Q: How does a binder grip a site that mixes greasy side chains, charges of both signs and exposed backbone? The target is a CENP-V/GFA domain-containing protein from Mycosphaerellales, and the binder is a nanobody, numbered sequentially.

Target: MPMTATCHCGSISITAPHLPAYINDCQCGVCHRYGGAWGYYTVDEVSIDRREGASTKKYIWGDRECEFHFCEQCGGVVFWWPTEKGLAKSREMGVNTRMVDPGLLLRVERRWTFVD

Starting binder: QVQLVETGGGLVQPGGSLKLSCAASGSISSFNLVGWYRQAPGKQRELVATMYRDGATNSEDSVKGRFTISRDNAKNTVYLQMNSLKPEDTAVYYCNAMSLEDFPEAYWGQGTQVTVSS

The predicted pose of the binder on its target:
């Protein structure tokens, strides 16, 4: 059952082939401020789409292995993606499940991660 | 839109060699990563080898010393030299290119079959 995350204005979307095994409501400094609730996939399993002329901006922090992508128009954080440095270690990425129809996620386990 | 087309697959005996080619419809020097993946029947697609824009390479442990990724920017082609082939290398091999500039974009080829069998 595919899962699609879409920013509020509709300009940026990402589709995964299935619901995530769990949703990580990450409480680290960056993620709790963004409201990030991540479903994890690999970069080769997901498809990113955008409307003509639309794009994201990215925020890179800490060890510079991840970049958080937010819609240039509405500001929604739709996904994080590995940087080139991050790809050398892992092909994991995160879809922000806050951008998914909440009715689709009712039975998905939610976890809370507290990191410093 | 960039298109990637793999060629060079085939049937080969254990211990043999093959060289795969991936022709791109656009400039491959503009991508942050190019690489090869493989998928055996009933298994997940797995990374084989990657090459960064600066020419640095990385390979999975199972193919180190046997497989070499290379590229020819003038021909817009990425290669995978496969030596000392084993039956467990049997898979469909896919070319991949990824741009990480302002917006992440990934392109995949349709794949070429490699079969290593007596």
């Amino acid at each position: 059952m595919p899962m699609t995350a879409t920013c509020h204005c509709g300009s940026i979307s990402i589709t995964a082939p299935h619901l995530p095994a769990y949703i990580n409501d990450c409480q680290c400094g960056v993620c709790h401020r963004y409201g990030g609730a991540w479903g994890y996939y690999t970069v080769d399993e997901v498809s990113i789409d955008r409307r003509e002329g639309a794009s994201t901006k990215k925020y890179i922090w800490g060890d510079r292995e991840c970049e958080f992508h937010f819609c240039e128009q509405c500001g929604g954080v739709v996904f994080w993606w590995p940087t080139e440095k991050g790809l050398a270690k892992s092909r994991e990425m995160g879809v922000n499940t806050r951008m998914v129809d909440p009715g689709l996620l009712l039975r998905v386990e939610r976890r809370w991660t507290f990191v410093d | 839109q960039v298109q990637l087309v793999e060629t060079g697959g085939g049937l080969v005996q254990p211990g043999g060699s093959l060289k795969l080619s991936c022709a791109a419809s656009g400039s491959i020097s503009s991508f942050n990563l190019v690489g090869w993946y493989r998928q055996a029947p009933g298994k997940q697609r797995e990374l084989v080898a990657t090459m960064y824009r600066d020419g640095a390479t990385n390979s999975e442990d199972s193919v180190k010393g046997r497989f070499t990724i290379s590229r020819d920017n003038a021909k817009n082609t990425v290669y995978l030299q496969m030596n000392s082939l084993k039956p467990e290398d049997t898979a469909v091999y896919y070319c991949n290119a990824m741009s990480l500039e302002d917006f992440p974009e990934a392109y995949w080829g349709q794949g070429t079959q490699v079969t290593v069998s007596s």

A: It must cover nonpolar surface while giving buried polar groups partners. Initially, the binder's CDR3 loop lies against target Val43, Ile48 and an aromatic cluster, hydrogen-bonds to Lys58 and forms a salt bridge with Arg50. All structures and binding outcomes here are computed, not measured. Each candidate edits the baseline, the best design so far.

Q: Is proline 104 to tyrosine, in CDR3, expected to keep, gain or lose binding?

A: It is likely to lose binding. Pro104 nestles against target His69, Phe79 and Trp81, whereas the variant cannot be placed reliably. Tyrosine may be too large here, and it removes proline's backbone constraint.

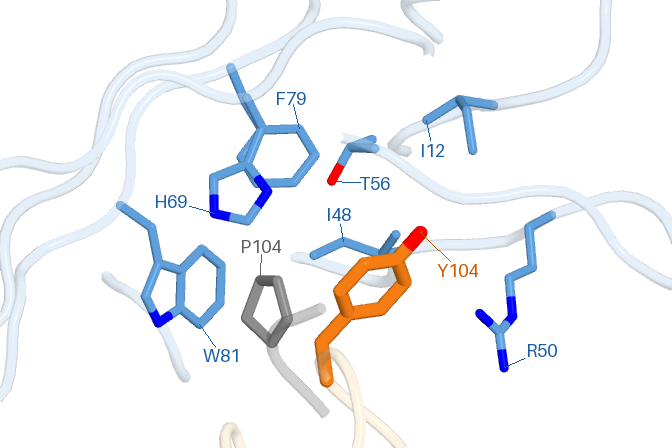
Proline 104 to tyrosine near target His69, Phe79 and Trp81, with the old side chain gray, the new orange and target residues blue. Dashes in these pictures mark polar contacts in a single prediction; the text goes by what most predictions agree on, which may be fewer bonds.

Q: What happens to binding with tyrosine 52 to histidine, in CDR2, and proline 104 to serine?

A: It probably deteriorates, and no dependable pose emerges. Tyr52 only grazes target Glu84, Leu87 and Ala88. Serine offers the aromatic cluster less nonpolar surface than proline, but either edit could be responsible.

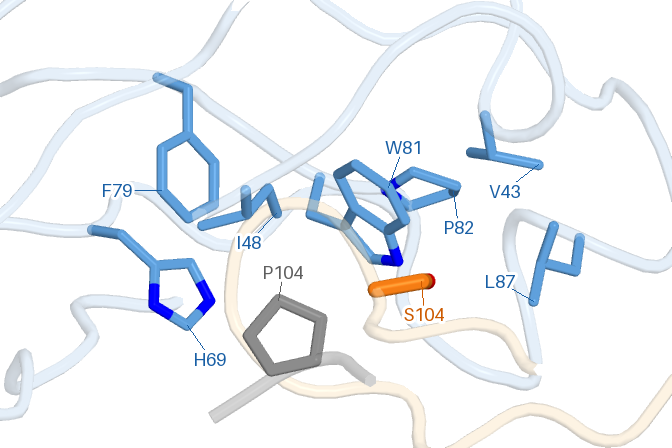
Proline 104 to serine, overlaid on the baseline pose, near target His69, Phe79 and Trp81.

Q: Would leucine 100 to glycine, phenylalanine 103 to tyrosine and glutamate 105 to arginine make a stronger or weaker candidate?

A: Weaker, the prediction suggests, with placement uncertain. In the baseline, Leu100 meets target Glu84 and Leu87, Phe103 covers Ile48, Arg50 and Thr56, and Glu105 pairs with Arg50. Lost packing and a reversed charge are both plausible costs.

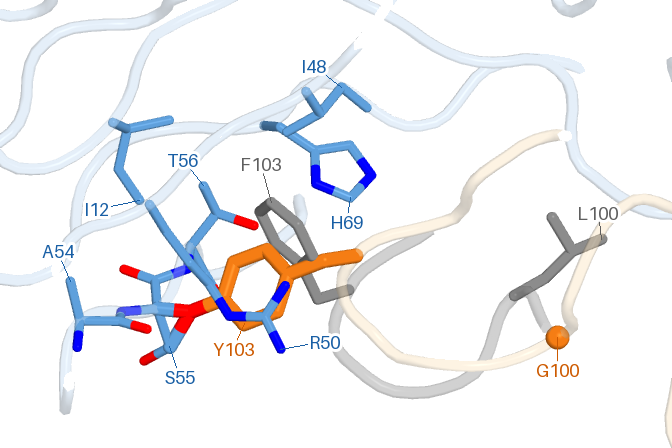
Phenylalanine 103 to tyrosine and leucine 100 to glycine, with target Ile48, Arg50 and Thr56.

Q: Is arginine 53 to tyrosine with phenylalanine 103 to tyrosine predicted to bind more strongly?

A: No, it appears to bind more weakly and has no settled pose. Arg53, in CDR2, only brushes target Glu84. Tyr103 recurs from the previous candidate, so its hydroxyl may suit that partly greasy spot poorly, though it is never tested alone.

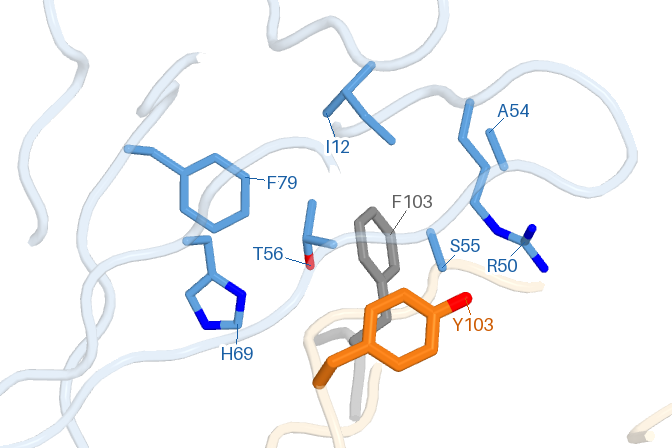
Phenylalanine 103 to tyrosine beside target Ile12, Arg50 and Thr56.

Q: Should methionine 98 to serine, proline 104 to asparagine and glutamate 105 to tryptophan keep, gain or lose binding?

A: They are likely to lose binding. The edits remove side chains that contact target Val43, the aromatic cluster and Arg50, respectively. Without a trustworthy pose, their effects cannot be separated.

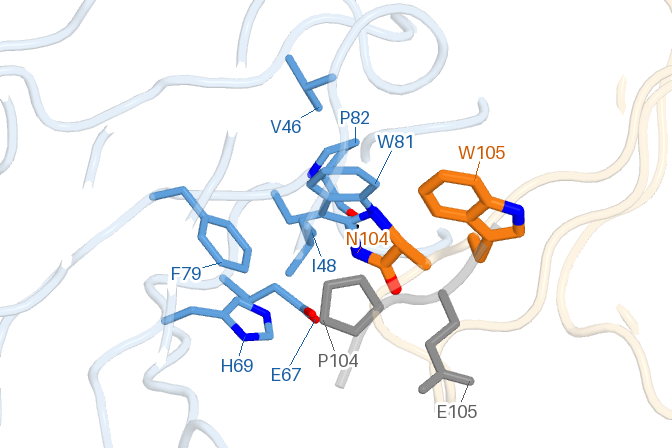
Proline 104 to asparagine and glutamate 105 to tryptophan, with target His69, Phe79 and Trp81.

Q: What happens with tyrosine 52 to phenylalanine and phenylalanine 103 to isoleucine?

A: Binding probably improves, and this becomes the baseline. Phe52 settles against target Glu84, Leu87 and Ala88, which tyrosine only skimmed. Ile103 keeps the old contacts and adds target Ser55. Binder Asp102 gains a salt bridge to Arg50 and a hydrogen bond to Ser55, while Leu100 leaves target Leu87 and Glu101 loses its backbone bond to Lys58. Trimmer nonpolar side chains may seat better, though neither edit is isolated.

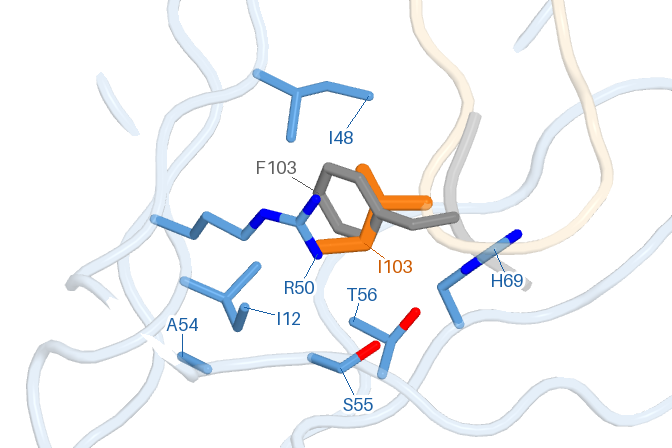
Phenylalanine 103 to isoleucine among target Ile48, Arg50, Ser55 and Thr56.

Q: Would phenylalanine 52 to tyrosine with glutamate 105 to proline be stronger or weaker?

A: Much weaker, by prediction, with no credible pose. The hydroxyl returns beside target Leu87 and Ala88, and proline cannot form the salt bridge to Arg50. Since the starting design accommodates Tyr52, Pro105 is the likelier suspect.

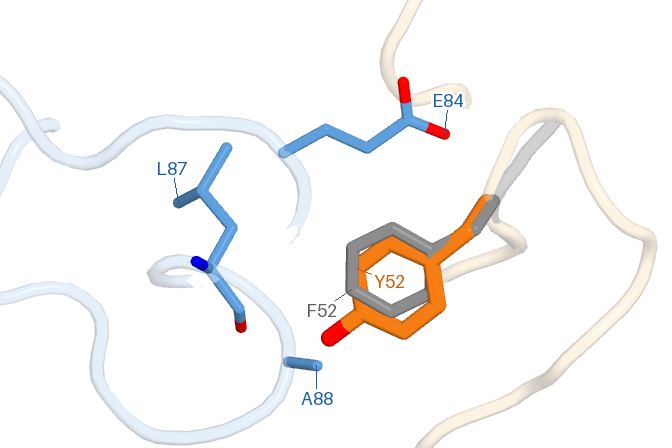
Phenylalanine 52 to tyrosine, overlaid on the baseline pose, near target Glu84, Leu87 and Ala88.

Q: Is arginine 53 to serine predicted to bind more strongly?

A: Yes, it appears to, and the edit is carried forward. Arginine makes only glancing contact with target Glu84, despite their opposite charges. Ser53 hydrogen-bonds to it through both backbone and side chain, suggesting that a short donor fits this geometry better.

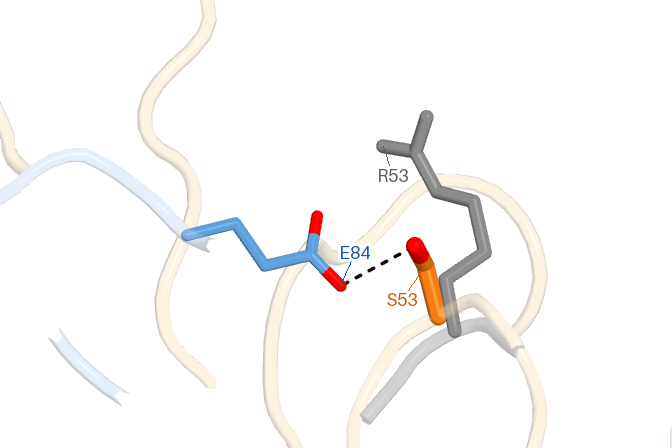
Arginine 53 to serine beside target Glu84.

Q: Is aspartate 102 to leucine, in CDR3, expected to keep, gain or lose binding?

A: It is likely to lose a great deal, and its position on the target becomes unclear. Asp102 bonds with target Arg50 and Ser55. Leucine can make neither interaction and may force greasy bulk into polar surroundings.

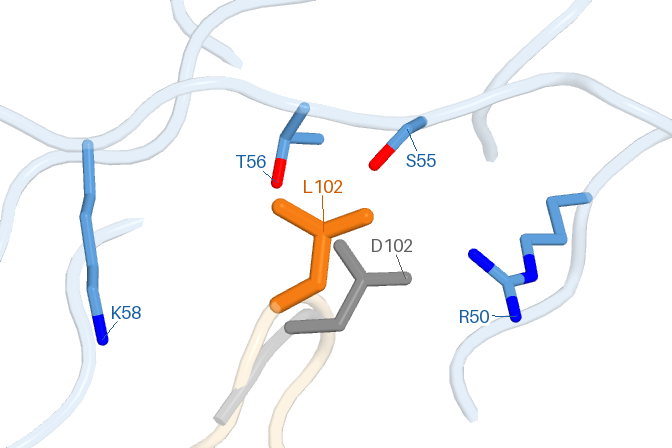
Aspartate 102 to leucine near target Arg50 and Ser55.

Q: What happens with leucine 100 to phenylalanine and proline 104 to glutamine?

A: Binding probably stays level, so the baseline stands. The pose changes, however. Phe100 contacts target Val43, Trp81 and Leu87, replacing leucine's links to Lys58 and Glu84. Gln104 keeps Ile48 and Trp81, leaves His69 and Phe79, and hydrogen-bonds to the target backbone at Val43, Val46 and Ile48. The new contacts seem to offset the lost ones.

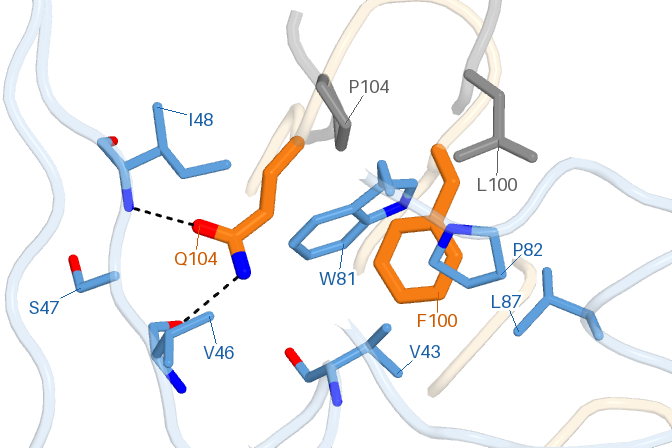
Proline 104 to glutamine and leucine 100 to phenylalanine, with target Val43, Val46, Ile48, Trp81 and Leu87.

Q: Would serine 53 to arginine, glutamate 101 to leucine and proline 104 to valine be stronger or weaker?

A: Far weaker, it seems, with no convincing modelled pose. The edits give up serine's bonds to target Glu84, an acid lightly touching Lys58, and proline's ring against the aromatic cluster. Valine is nonpolar too, but may not preserve the loop's shape.

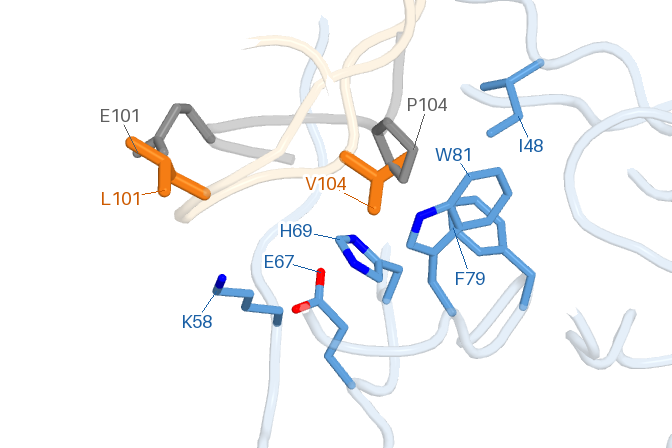
Proline 104 to valine and glutamate 101 to leucine, with target Lys58, His69, Phe79 and Trp81.

Q: Is phenylalanine 52 to lysine with glutamate 101 to tyrosine predicted to bind more strongly?

A: No, it appears to bind much more weakly and cannot be placed with assurance. Glu101 has little contact to lose, whereas Phe52 covers target Leu87 and Ala88. A charge on that nonpolar patch may be the larger cost, even with Glu84 nearby.

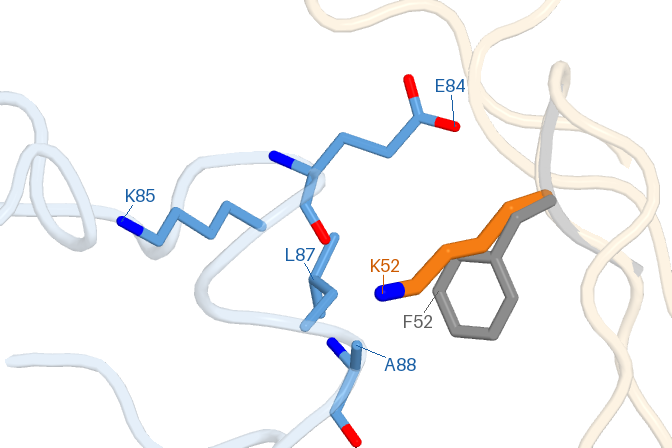
Phenylalanine 52 to lysine, overlaid on the baseline pose, near target Glu84, Leu87 and Ala88.

Q: Should serine 53 to proline, proline 104 to lysine and glutamate 105 to methionine keep, gain or lose binding?

A: They are likely to lose heavily, leaving the pose unresolved. Proline has no donor for target Glu84, lysine brings charge to the aromatic cluster, and methionine cannot form a salt bridge with Arg50. Any of these could contribute.

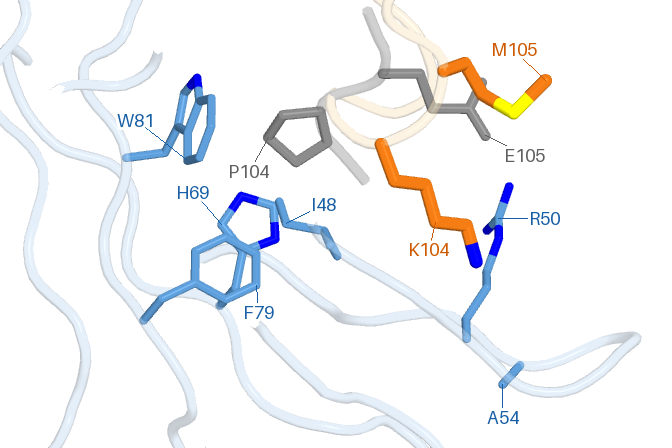
Proline 104 to lysine and glutamate 105 to methionine, overlaid on the baseline pose, near target Arg50, Phe79 and Trp81.

Q: What happens with leucine 33 to isoleucine, in CDR1?

A: Binding probably stays level, and the edit is not kept. Isoleucine retains leucine's contact with target Leu87 and adds Glu84. These similarly sized, greasy side chains seem interchangeable here.

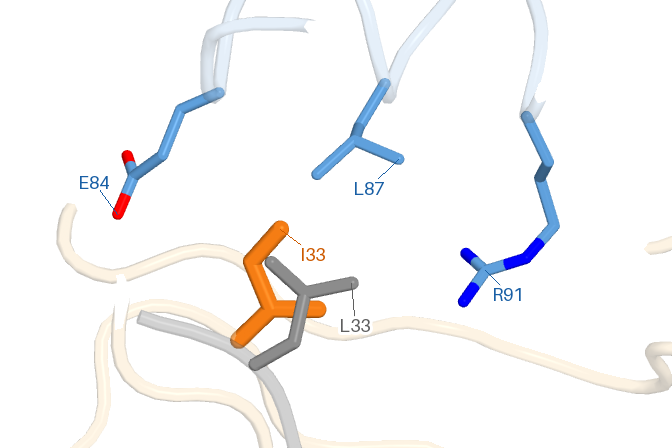
Leucine 33 to isoleucine near target Glu84 and Leu87.

Q: Would phenylalanine 52 to tyrosine, serine 53 to glycine and methionine 98 to leucine be stronger or weaker?

A: Much weaker in the prediction, which yields no firm pose. The edits add a hydroxyl near target Leu87, remove the one bonded to Glu84, and put a branched side chain where methionine meets Val43. Individually modest changes may add up.

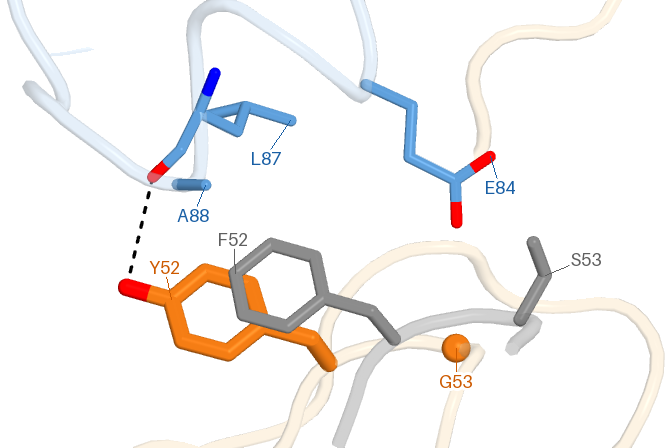
Phenylalanine 52 to tyrosine and serine 53 to glycine, with target Glu84, Leu87 and Ala88.

Q: Is alanine 106 to glutamine, in CDR3, predicted to bind more strongly?

A: Yes, it appears to bind far more strongly and becomes the baseline. Alanine makes no lasting contact, but glutamine's longer amide side chain hydrogen-bonds to the backbone of target Val43. Binder Arg45 gains a bond to the backbone of target Asp44, as Tyr37 loses its bond to that residue. Binder Leu33 adds target Glu84, and Ile103 trades Ser55 for Ile12. Satisfying exposed backbone plausibly anchors this edge.

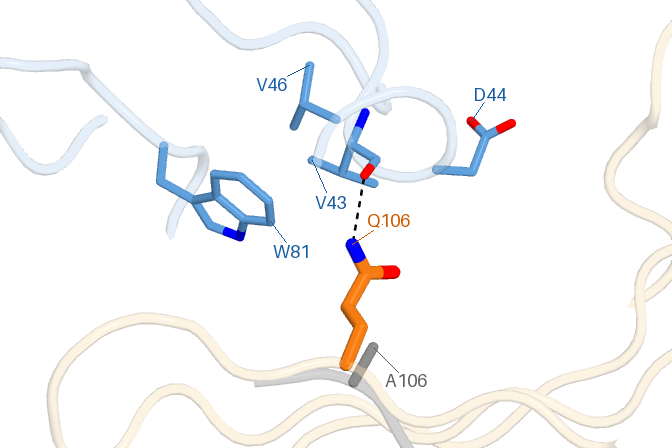
Alanine 106 to glutamine near target Val43 and Asp44.

Q: Should phenylalanine 31 to isoleucine, leucine 33 to valine and aspartate 102 to glycine keep, gain or lose binding?

A: They are likely to gain binding, and all are carried forward. Position 31 stays clear of the target. Val33 keeps target Glu84 but releases Leu87, which binder Met98 picks up. Gly102 abandons Arg50 and Ser55, only skimming Lys58, Glu67 and His69. Binder Asn32 and Phe52 lose Glu84, and Tyr37 loses its bond to target Arg91. These contacts do not explain the gain. Aspartate's salt bridge is apparently dispensable here, so leucine's earlier problem may be bulk or backbone preference.

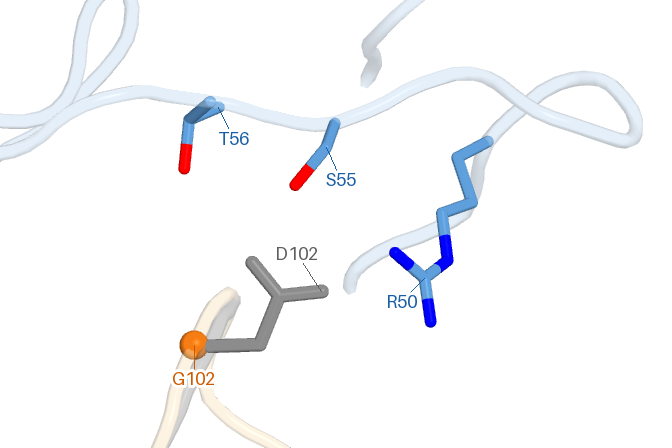
Aspartate 102 to glycine near target Arg50, Ser55 and Thr56.

Q: What happens with asparagine 32 to leucine, phenylalanine 52 to valine and isoleucine 103 to threonine?

A: Binding probably deteriorates, so the baseline stays. Position 32 grazes target Glu84 either way. Val52 touches Glu84 instead of Leu87 and Ala88. Thr103 keeps Arg50 and hydrogen-bonds to Thr56 but uncovers Ile12 and Ile48. Binder Val33 also loses target Glu84, and binder Thr50 its bond to Arg91. The new hydrogen bonds seemingly cannot repay the lost packing.

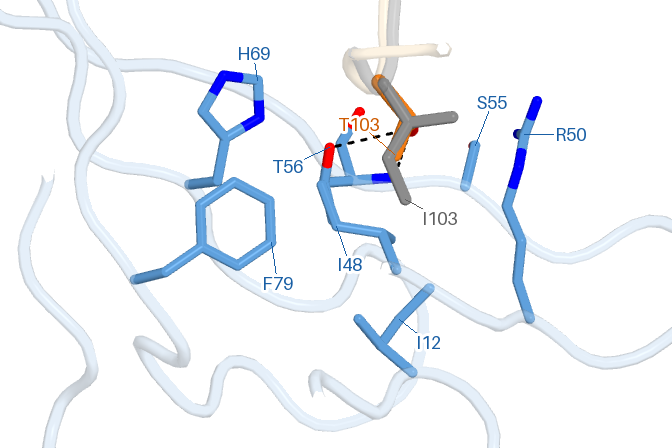
Isoleucine 103 to threonine among target Ile12, Ile48, Arg50 and Thr56.

Q: Which design comes out best?

A: The one carrying Ile31, Val33, Phe52, Ser53, Gly102, Ile103 and Gln106. It is predicted to bind far better than the start, with a confidently modelled interface.

Final binder: QVQLVETGGGLVQPGGSLKLSCAASGSISSINVVGWYRQAPGKQRELVATMFSDGATNSEDSVKGRFTISRDNAKNTVYLQMNSLKPEDTAVYYCNAMSLEGIPEQYWGQGTQVTVSS

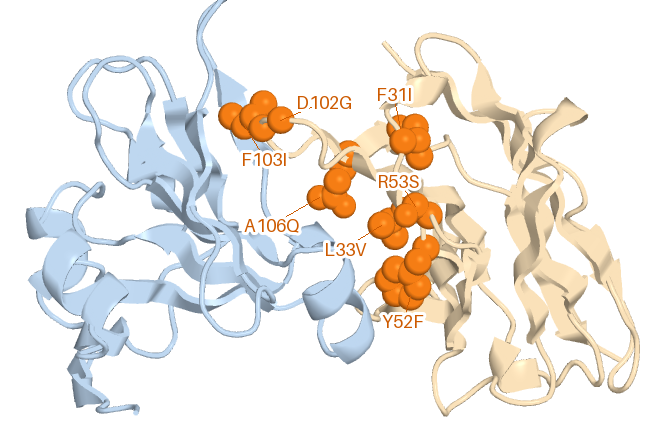
The final complex, with the target pale blue, the binder pale orange and side chains that differ from the start as orange spheres.

Q: What does this target want from a binder?

A: The predictions favor a nonpolar CDR3 core: Ile103 over target Ile12 and Ile48, Pro104 against His69, Phe79 and Trp81, and Met98 across Val43, Trp81 and Leu87. In CDR2, they favor Phe52 covering target Leu87 and Ala88.

Around that core, they favor well-placed polar groups. Gln106, reaching the target backbone at Val43, and Ser53, bonding to Glu84, have the clearest support because each is tested alone. The binder's Glu105 salt bridge to Arg50 and Leu100 backbone bond to Lys58 persist from the start.

They argue against leucine at binder position 102, where aspartate and glycine are accommodated. Less certainly, since these edits come in combinations, they disfavor hydroxyl-bearing residues at 103, polar or small residues at 52, and removing the acid at 105. Replacing Pro104 is also risky, breaking even only with glutamine alongside Phe100 in a different pose.